# Fitting a nanobody to a charged sheet on an ACT domain protein

A β-sheet that exposes acidic and basic side chains side by side is an awkward surface to bind. A charge that suits one neighbour may repel the next, and any polar group that loses its water needs a new partner. This site on a bacterial ACT domain-containing protein posed that problem, with a few hydrophobic residues scattered among the charges.

The target: MAIRTALTLRLENTLGALDRVCQALARENANIIGMSLEGTGVLLLVADNPVHVAGLLRNRDYIVEEREVLYVTVSNGPGGVSAAARLLSQAGVNIEYAFATAGSEQEMAALVVVVEDAQRAAAAAGM

The starting nanobody: QVQLQESGGGLVQAGGSLRLSCKASGITSSILITTWYRQAPGKERELVALIWSSGETGTVDSVKGRFTISRDNVQNTVYLEMNNLKPEDTAVYYCNAVLRRRSGEYWGQGTQVTVSS

In silico complex, binder last:
């Protein structure tokens, strides 16, 4: 388990808003390892180089917040996610939401876990 | 579980200033983002400024340097200070909140800002 910097921004509720962000990321060859878009327009991105990606998005006038999240490598089998969820639950960590990264045929996946305080959550879980 | 009430709108001459307030009640500690939107007649609603629970803020280019968003955590109130107002700033201004623990958003009723030339 590690703490990573995720980028959050709020998209306008218009057609093509996600496409425009993705085109900007592609033009700059940004490597996004996780993405979540909520119905409210909140977009969360996990990137290999969050500082670079934040800069390129800000240069395009996106309002970007840097936010710490938990990044948990799990077995890509049924028990992996359950074990991670149990560990966090036993540590008293309140999960705001979570998602797995897009996977291939890998034996491992990453679980991105959004919590109120990632540093405190990691410490509570002995990580 | 969050209610938002805007105030501070009105009629002002071009070049003037207004301060909008968005007072939140209910479970306000769960707010992740507070956003000001505006909607002029016949136009789509557009984002103007936002403040994250971290305190980080931003404004869109059309109001940068003229509008400032801020928060008073004691009063549970988010402000939009609008300076050097222009006729094109005329709109109904809406406050919006997004919560940490729920997918969902809450809207105020809006406050009219009218900037005369």
């Amino acid at each position: 388990m590690a703490i990573r910097t995720a980028l959050t921004l709020r998209l306008e509720n218009t057609l093509g808003a996600l496409d425009r962000v993705c085109q900007a990321l592609a033009r700059e060859n940004a490597n996004i390892i996780g993405m979540s878009l909520e119905g409210t327009g909140v977009l969360l991105l996990v990137a290999d180089n969050p500082v670079h990606v934040a800069g390129l998005l800000r240069n395009r006038d996106y309002i970007v917040e840097e936010r710490e999240v938990l990044y948990v490598t799990v077995s890509n089998g049924p028990g992996g996610v359950s074990a991670a969820a149990r560990l966090l639950s036993q540590a008293g960590v309140n999960i705001e939401y979570a998602f797995a990264t897009a996977g291939s045929e890998q034996e491992m996946a990453a679980l991105v876990v959004v919590v109120e305080d990632a540093q405190r959550a990691a410490a509570a879980a002995g990580m | 579980q969050v209610q938002l009430q805007e105030s501070g709108g009105g009629l002002v001459q071009a070049g003037g200033s207004l301060r909008l307030s968005c007072k939140a009640s209910g479970i306000t500690s769960s707010i992740l983002i507070t956003t000001w939107y505006r909607q002029a007649p016949g136009k789509e609603r557009e984002l103007v400024a936002l403040i994250w629970s971290s305190g980080e803020t931003g404004t869109v280019d059309s109001v940068k340097g003229r509008f400032t968003i801020s928060r008073d955590n004691v009063q549970n109130t988010v402000y939009l200070e609008m300076n050097n107002l222009k006729p094109e700033d005329t709109a109904v201004y809406y406050c919006n909140a997004v919560l940490r623990r729920r997918s969902g958003e809450y809207w105020g009723q809006g406050t009219q800002v009218t900037v005369s030339s």

All structures and binding effects here were computed and would need confirming by experiment. Numbering is sequential along each chain, with no antibody scheme applied.

In the starting model, the nanobody's Thr35, Tyr37 and Asn96 hydrogen-bonded to target Arg10, and its Glu105 added a salt bridge. CDR2 lay against target Ile63 and Glu65, while CDR3 reached target Thr40 and Glu96. Each candidate was built on the best design so far, the parent sequence, and compared with it. Edits always refer to nanobody residues.

## 1. Val98Ala and Gly104Ala

With Val98Ala and Gly104Ala in place, the target was predicted to be engaged far worse than by the parent sequence. In CDR3, Val98 had rested on target Thr40, which Gly104 only grazed. The candidate could not be placed reliably, so lost packing at 98 and crowding at 104 both remained conjectures.

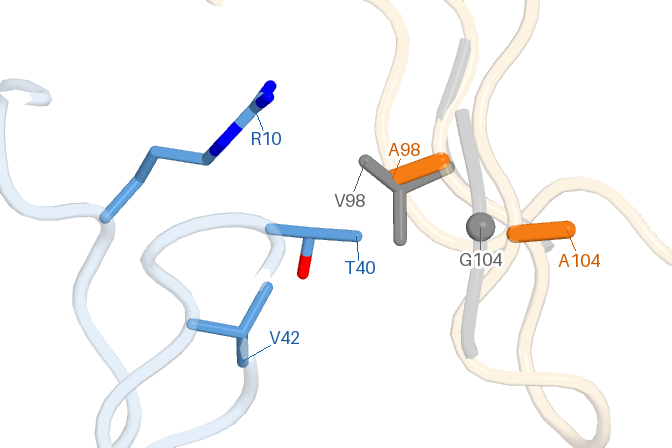
Val98Ala and Gly104Ala overlaid on the parent's pose near target Arg10, Thr40 and Val42, with old side chains gray, new ones orange and target residues blue. The close-ups each come from a single predicted structure, whose polar contacts are dashed; only those that persist from model to model count as bonds in the text.

## 2. Gly58Asp and Arg100Asn

The Gly58Asp, Arg100Asn mutant was expected to bind far less avidly than the parent sequence. Arg100 in CDR3 had formed a salt bridge with target Glu96, and Gly58 in CDR2 had brushed target Ile63. No dependable complex emerged. Losing the ion pair or putting a carboxylate beside isoleucine could each have been costly.

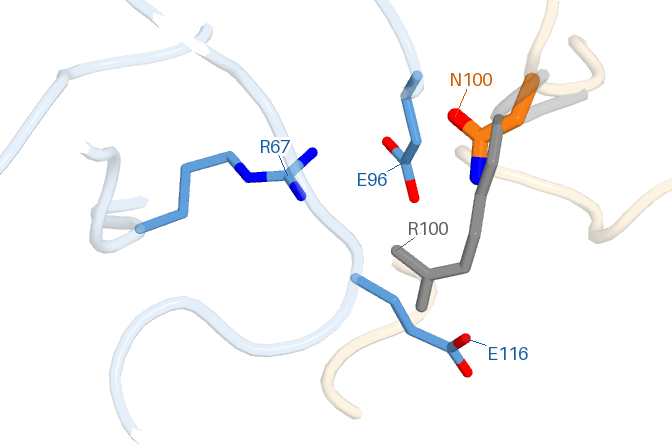
Arg100Asn with target Arg67, Glu96 and Glu116.

## 3. Glu56Asn and Leu99Gly

Grafting Glu56Asn and Leu99Gly onto the parent sequence left its predicted grip about the same. Glu56 in CDR2 had lain against target Glu65, whereas asparagine hydrogen-bonded to that residue and to the backbone of target Val64. Position 99 made no lasting contact in either form. The new bonds may only have repaid the cost of shedding water, and neither edit was kept.

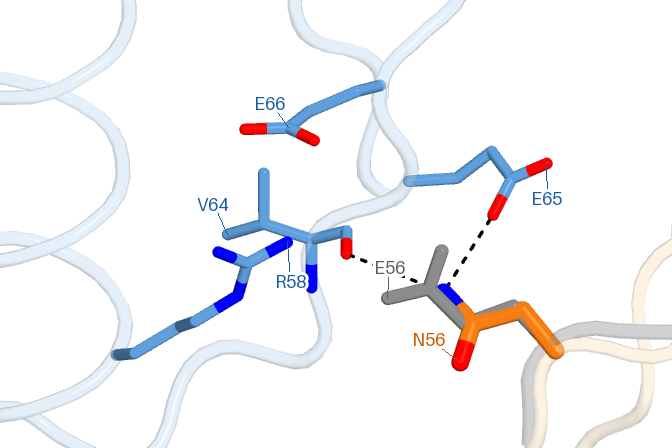
Glu56Asn with target Arg58, Val64, Glu65 and Glu66.

## 4. Asn96Tyr and Arg100Asp

With Asn96Tyr and Arg100Asp in CDR3, modelled engagement fell far below that of the parent sequence. Asn96 had hydrogen-bonded to target Arg10, and Arg100 had paired with target Glu96. The new arrangement was too uncertain to read, but tyrosine might have crowded the target arginine, and aspartate would have faced another acid.

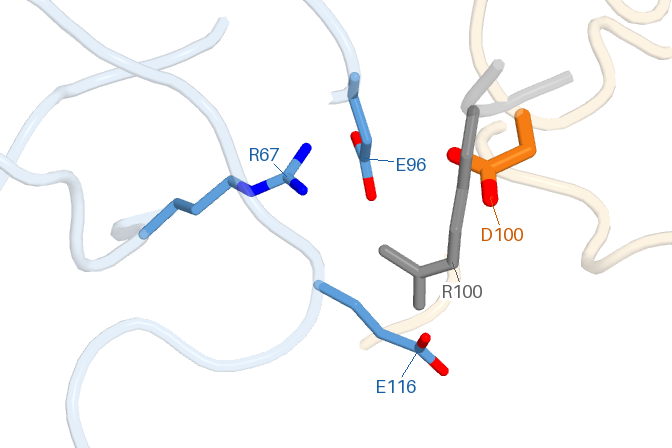
Arg100Asp with target Arg67, Glu96 and Glu116.

## 5. Trp52Lys and Glu56Asn

The Trp52Lys, Glu56Asn mutant was predicted to bind much less avidly than the parent sequence. Trp52 in CDR2 had covered target Thr8, Leu9 and Glu65, a broad contact that slender lysine could hardly reproduce, and no convincing binding mode remained. Because Glu56Asn had been tolerated in candidate 3, suspicion fell on losing the indole, although that edit was not tested alone.

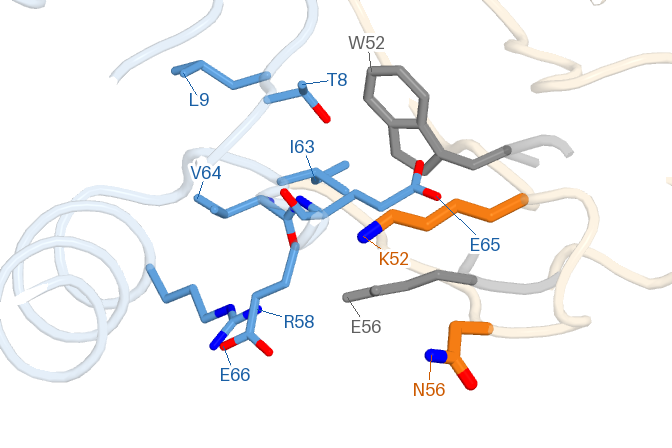
Trp52Lys and Glu56Asn with target Thr8, Leu9, Ile63 and Glu65.

## 6. Ile33Val and Arg100Lys

Adding Ile33Val and Arg100Lys to the parent sequence improved its computed grip, and both were carried forward. Shortening Ile33 in CDR1 removed faint contacts with target Arg10 and Val42. Lys100 still leaned on target Glu96, without the salt bridge but also without the close approach to target Arg67. Elsewhere, nanobody Tyr37 settled against target Arg10, and nanobody Ser54 against target Glu65. Relief of repulsion was a plausible cause, but the edits could not be separated.

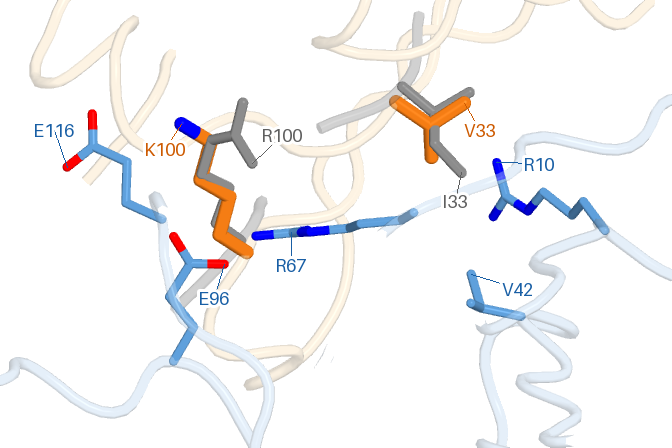
Arg100Lys and Ile33Val with target Arg10, Val42, Arg67 and Glu96.

## 7. Ser54Asn and Arg102Glu

With Ser54Asn and Arg102Glu in place, predicted engagement was far worse than for the new parent sequence. Ser54 in CDR2 had hydrogen-bonded to target Glu65. Arg102 in CDR3 had lain against target Tyr97 and formed a salt bridge with target Glu38. Reversing that charge looked the likelier problem, though there was no trustworthy model of the complex to check.

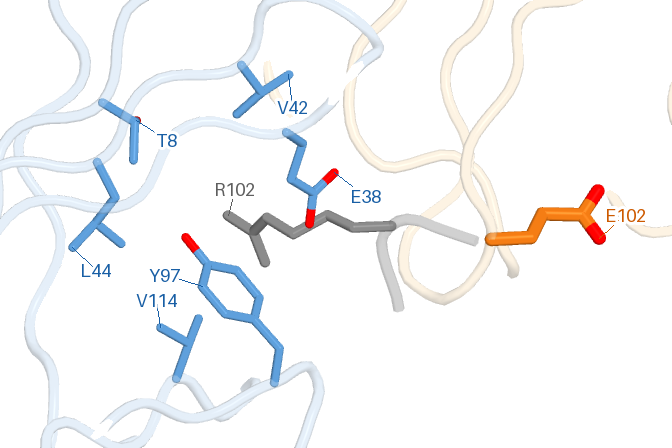
Arg102Glu with target Glu38, Val42, Leu44 and Tyr97.

## 8. Glu56Val

The Glu56Val mutant was expected to bind more avidly than the parent sequence, and replaced it. Glutamate had pressed against target Glu65, whereas valine only skimmed target Val64. Separating two acids probably helped. Yet asparagine had also removed the charge, with no net gain in candidate 3, so valine's compact, nonpolar shape may have mattered too.

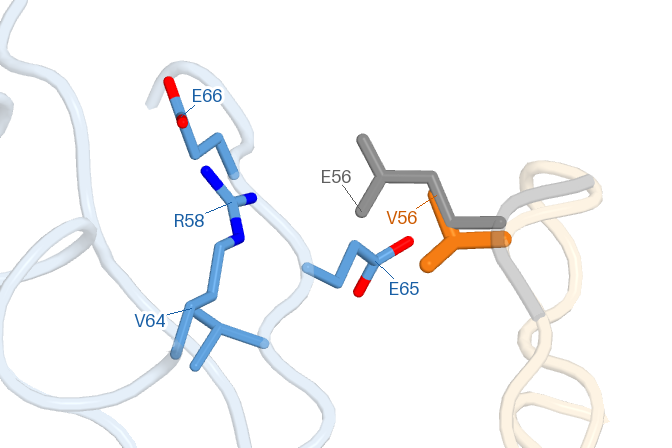
Glu56Val with target Arg58, Val64, Glu65 and Glu66.

## 9. Lys100Ser and Arg102Ser

Grafting Lys100Ser and Arg102Ser onto the parent sequence greatly loosened its predicted grip. The serines scarcely reached target Glu96 and Tyr97, the salt bridge to target Glu38 vanished, and nanobody Tyr37 let go of target Arg10. New packing elsewhere, on target Val42 and Glu65, did not compensate. CDR3 apparently needed reach, positive charge or both.

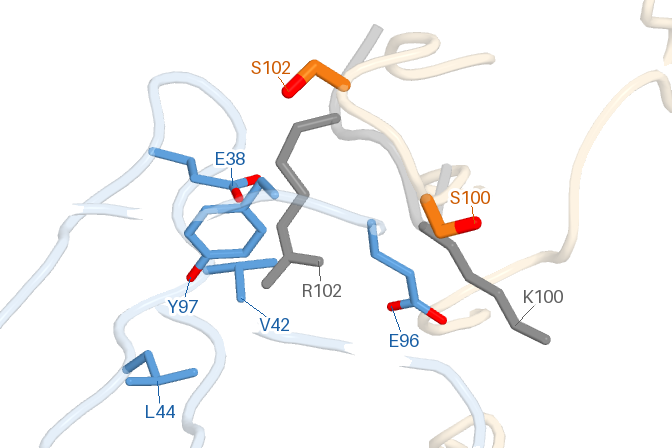
Lys100Ser and Arg102Ser with target Glu38, Glu96 and Tyr97.

## 10. Ser54Arg

With Ser54Arg in place, the target was predicted to be engaged about as well as by the parent sequence. Serine's hydrogen bond to target Glu65 gave way to one from the nanobody backbone, and the arginine reached the backbone of target Glu116. Nanobody Trp52 also gained a hydrogen bond to the backbone of target Ile63. The new charge sat near target Arg67, perhaps cancelling these gains, and the parent sequence stood.

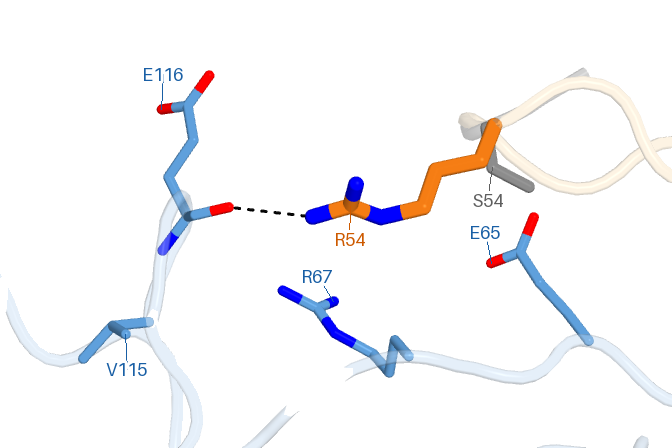
Ser54Arg with target Glu65, Arg67, Val115 and Glu116.

## 11. Gly58Trp and Val98Glu

The Gly58Trp, Val98Glu mutant was computed to bind far less avidly than the parent sequence. Gly58 had sat at the edge of target Ile63, and Val98 against target Thr40. The candidate found no well-defined position. An indole may have been too large for the first spot, or a carboxylate too costly to bury in the second.

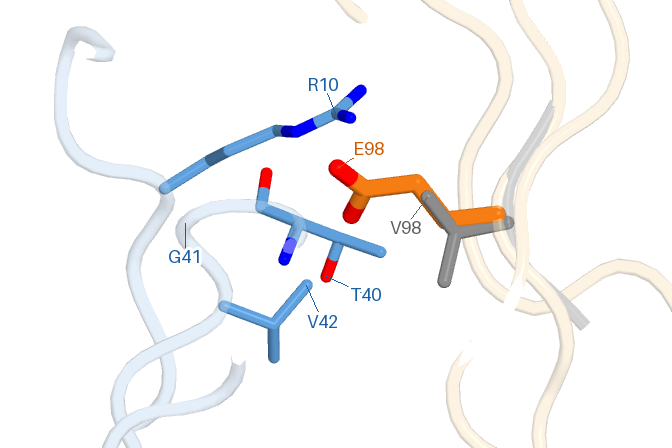
Val98Glu overlaid on the parent's pose, with target Arg10, Thr40, Gly41 and Val42.

## 12. Leu32Ile and Arg102Leu

Introducing Leu32Ile and Arg102Leu loosened the parent sequence's modelled grip. Ile32 in CDR1 met target Val42 more fully than leucine had. Leu102 still touched target Glu38, but lost the salt bridge and the contact with target Tyr97. Added packing from nanobody Trp52, Val98 and Arg101 seemingly could not make up for this.

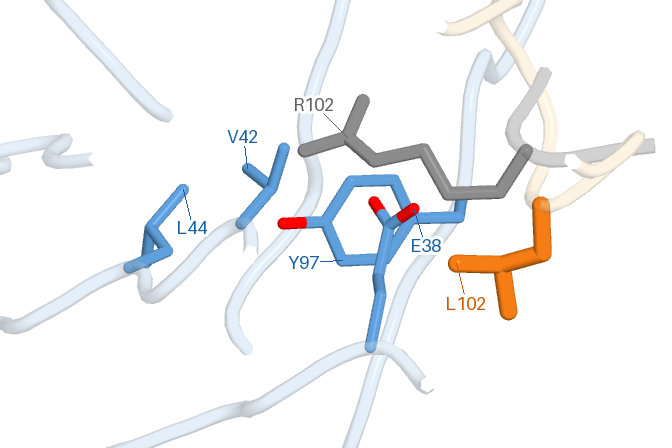
Arg102Leu with target Glu38, Val42, Leu44 and Tyr97.

## 13. Val98Gln and Lys100Met

With Val98Gln and Lys100Met in place, predicted engagement was much poorer than for the parent sequence. The edits put a longer, polar group where valine had met target Thr40 and removed the positive charge beside target Glu96. Either might have unsettled CDR3, but the complex was too poorly defined to say.

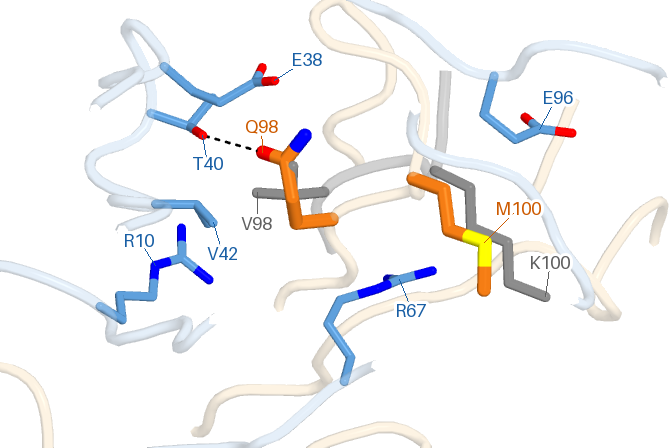
Val98Gln and Lys100Met with target Arg10, Thr40, Val42 and Glu96.

## 14. Ser54Arg and Thr57Asn

The Ser54Arg, Thr57Asn mutant was expected to bind more avidly than the parent sequence, and both edits were kept. Arg54 repeated its contacts from candidate 10, and nanobody Leu50 now packed against target Arg10. Since Ser54Arg alone had been neutral on the same parent, the gain depended on Thr57Asn, by itself or together with the arginine. Its own contacts did not explain why, as both residues at 57 merely grazed target Ile63.

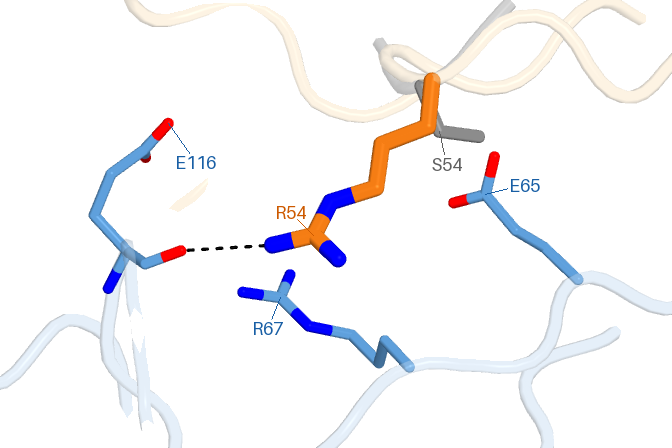
Ser54Arg with target Glu65, Arg67 and Glu116.

## 15. Thr34Ile and Arg102Met

Grafting Thr34Ile and Arg102Met onto the new parent sequence weakened its predicted grip. Position 34 in CDR1 had no persistent target contact before or after. Met102 preserved the packing against target Glu38 and Tyr97 but could not form the salt bridge. That suggested the charge itself mattered, although an indirect effect of Ile34 remained possible.

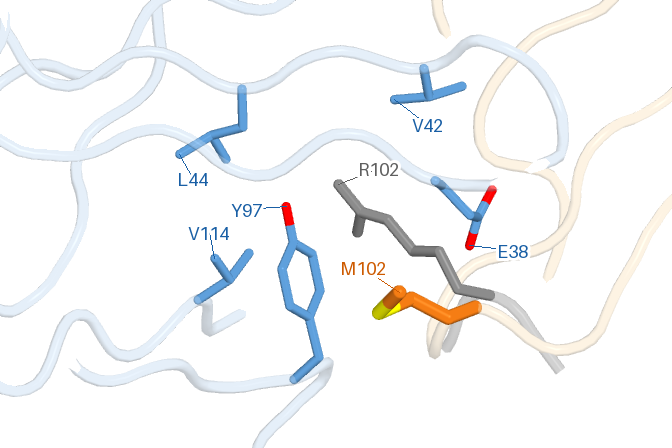
Arg102Met with target Glu38, Val42, Leu44 and Tyr97.

## 16. Ser53Gly and Val56Lys

With Ser53Gly and Val56Lys in CDR2, computed engagement was worse than for the parent sequence. Gly53 gave up a faint contact with target Glu65. Lys56 lay against that glutamate, as valine by now did, but brought its charge near target Arg58. Nanobody Tyr37 and Leu50 lost their packing on target Arg10, and nanobody Arg54 its backbone hydrogen bond to target Glu65, suggesting that the disturbance had spread.

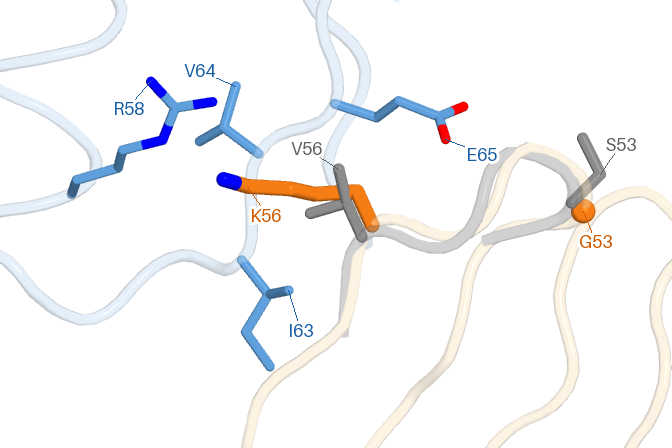
Val56Lys and Ser53Gly with target Arg58, Ile63, Val64 and Glu65.

## 17. Val56Leu and Lys100Arg

The Val56Leu, Lys100Arg mutant was predicted to bind far less avidly than the parent sequence. Leu56 spread from target Glu65 onto Ile63 and Val64. Lys100 had by now formed a salt bridge with target Glu116, whereas arginine paired with target Glu96 and again approached target Arg67. Renewed repulsion would fit candidate 6, but leucine's bulk may also have contributed, and the contacts hardly explained so large a loss.

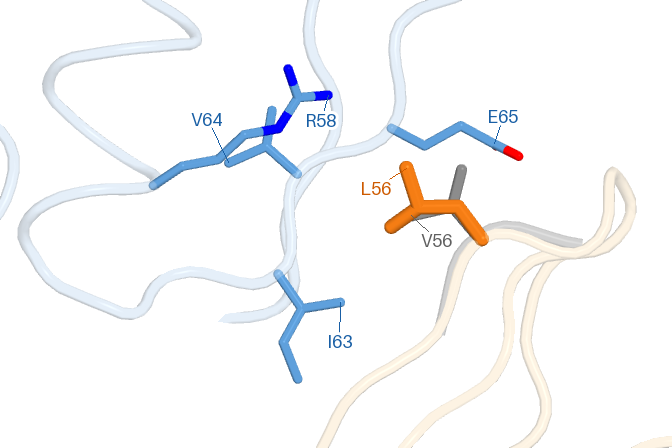
Val56Leu with target Arg58, Ile63, Val64 and Glu65.

## What this target wants from a binder

The best design was candidate 14, carrying Ile33Val, Ser54Arg, Glu56Val, Thr57Asn and Arg100Lys. Its interface was modelled with confidence, and it was predicted to bind far better than the starting nanobody.

Its sequence: QVQLQESGGGLVQAGGSLRLSCKASGITSSILVTTWYRQAPGKERELVALIWSRGVNGTVDSVKGRFTISRDNVQNTVYLEMNNLKPEDTAVYYCNAVLKRRSGEYWGQGTQVTVSS

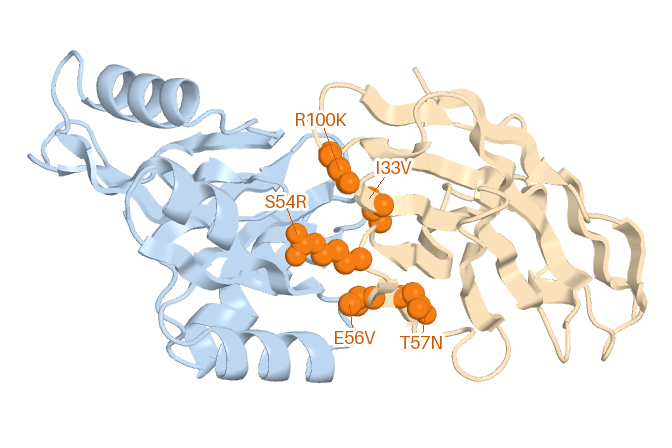
The whole final complex, with the target pale blue, the nanobody pale orange and side chains that differ from the start as orange spheres.

The predictions favoured a nanobody that surrounded target Arg10 with polar partners, namely its own Thr35, Tyr37, Asn96 and Glu105. Beside these, they favoured keeping a broad aromatic at nanobody position 52 and a compact hydrophobe at 98, over target Thr40. In CDR3 they preferred lysine at 100, near target Glu96 and Glu116, and arginine at 102, against target Glu38 and Tyr97. These preferences were inferred from contacts and paired edits. The cleaner evidence lay in CDR2, where valine improved on glutamate at 56, and arginine at 54 gave a better design only alongside asparagine at 57.

The predictions went against candidates with neutral or acidic residues at nanobody positions 100 or 102, smaller or polar ones at 98, or replacements for Gly58. They also suggested caution with positive charge near target Arg58 and Arg67. Extra contacts alone were a poor guide, and the favoured designs kept their packing while matching charges to the neighbouring target residues.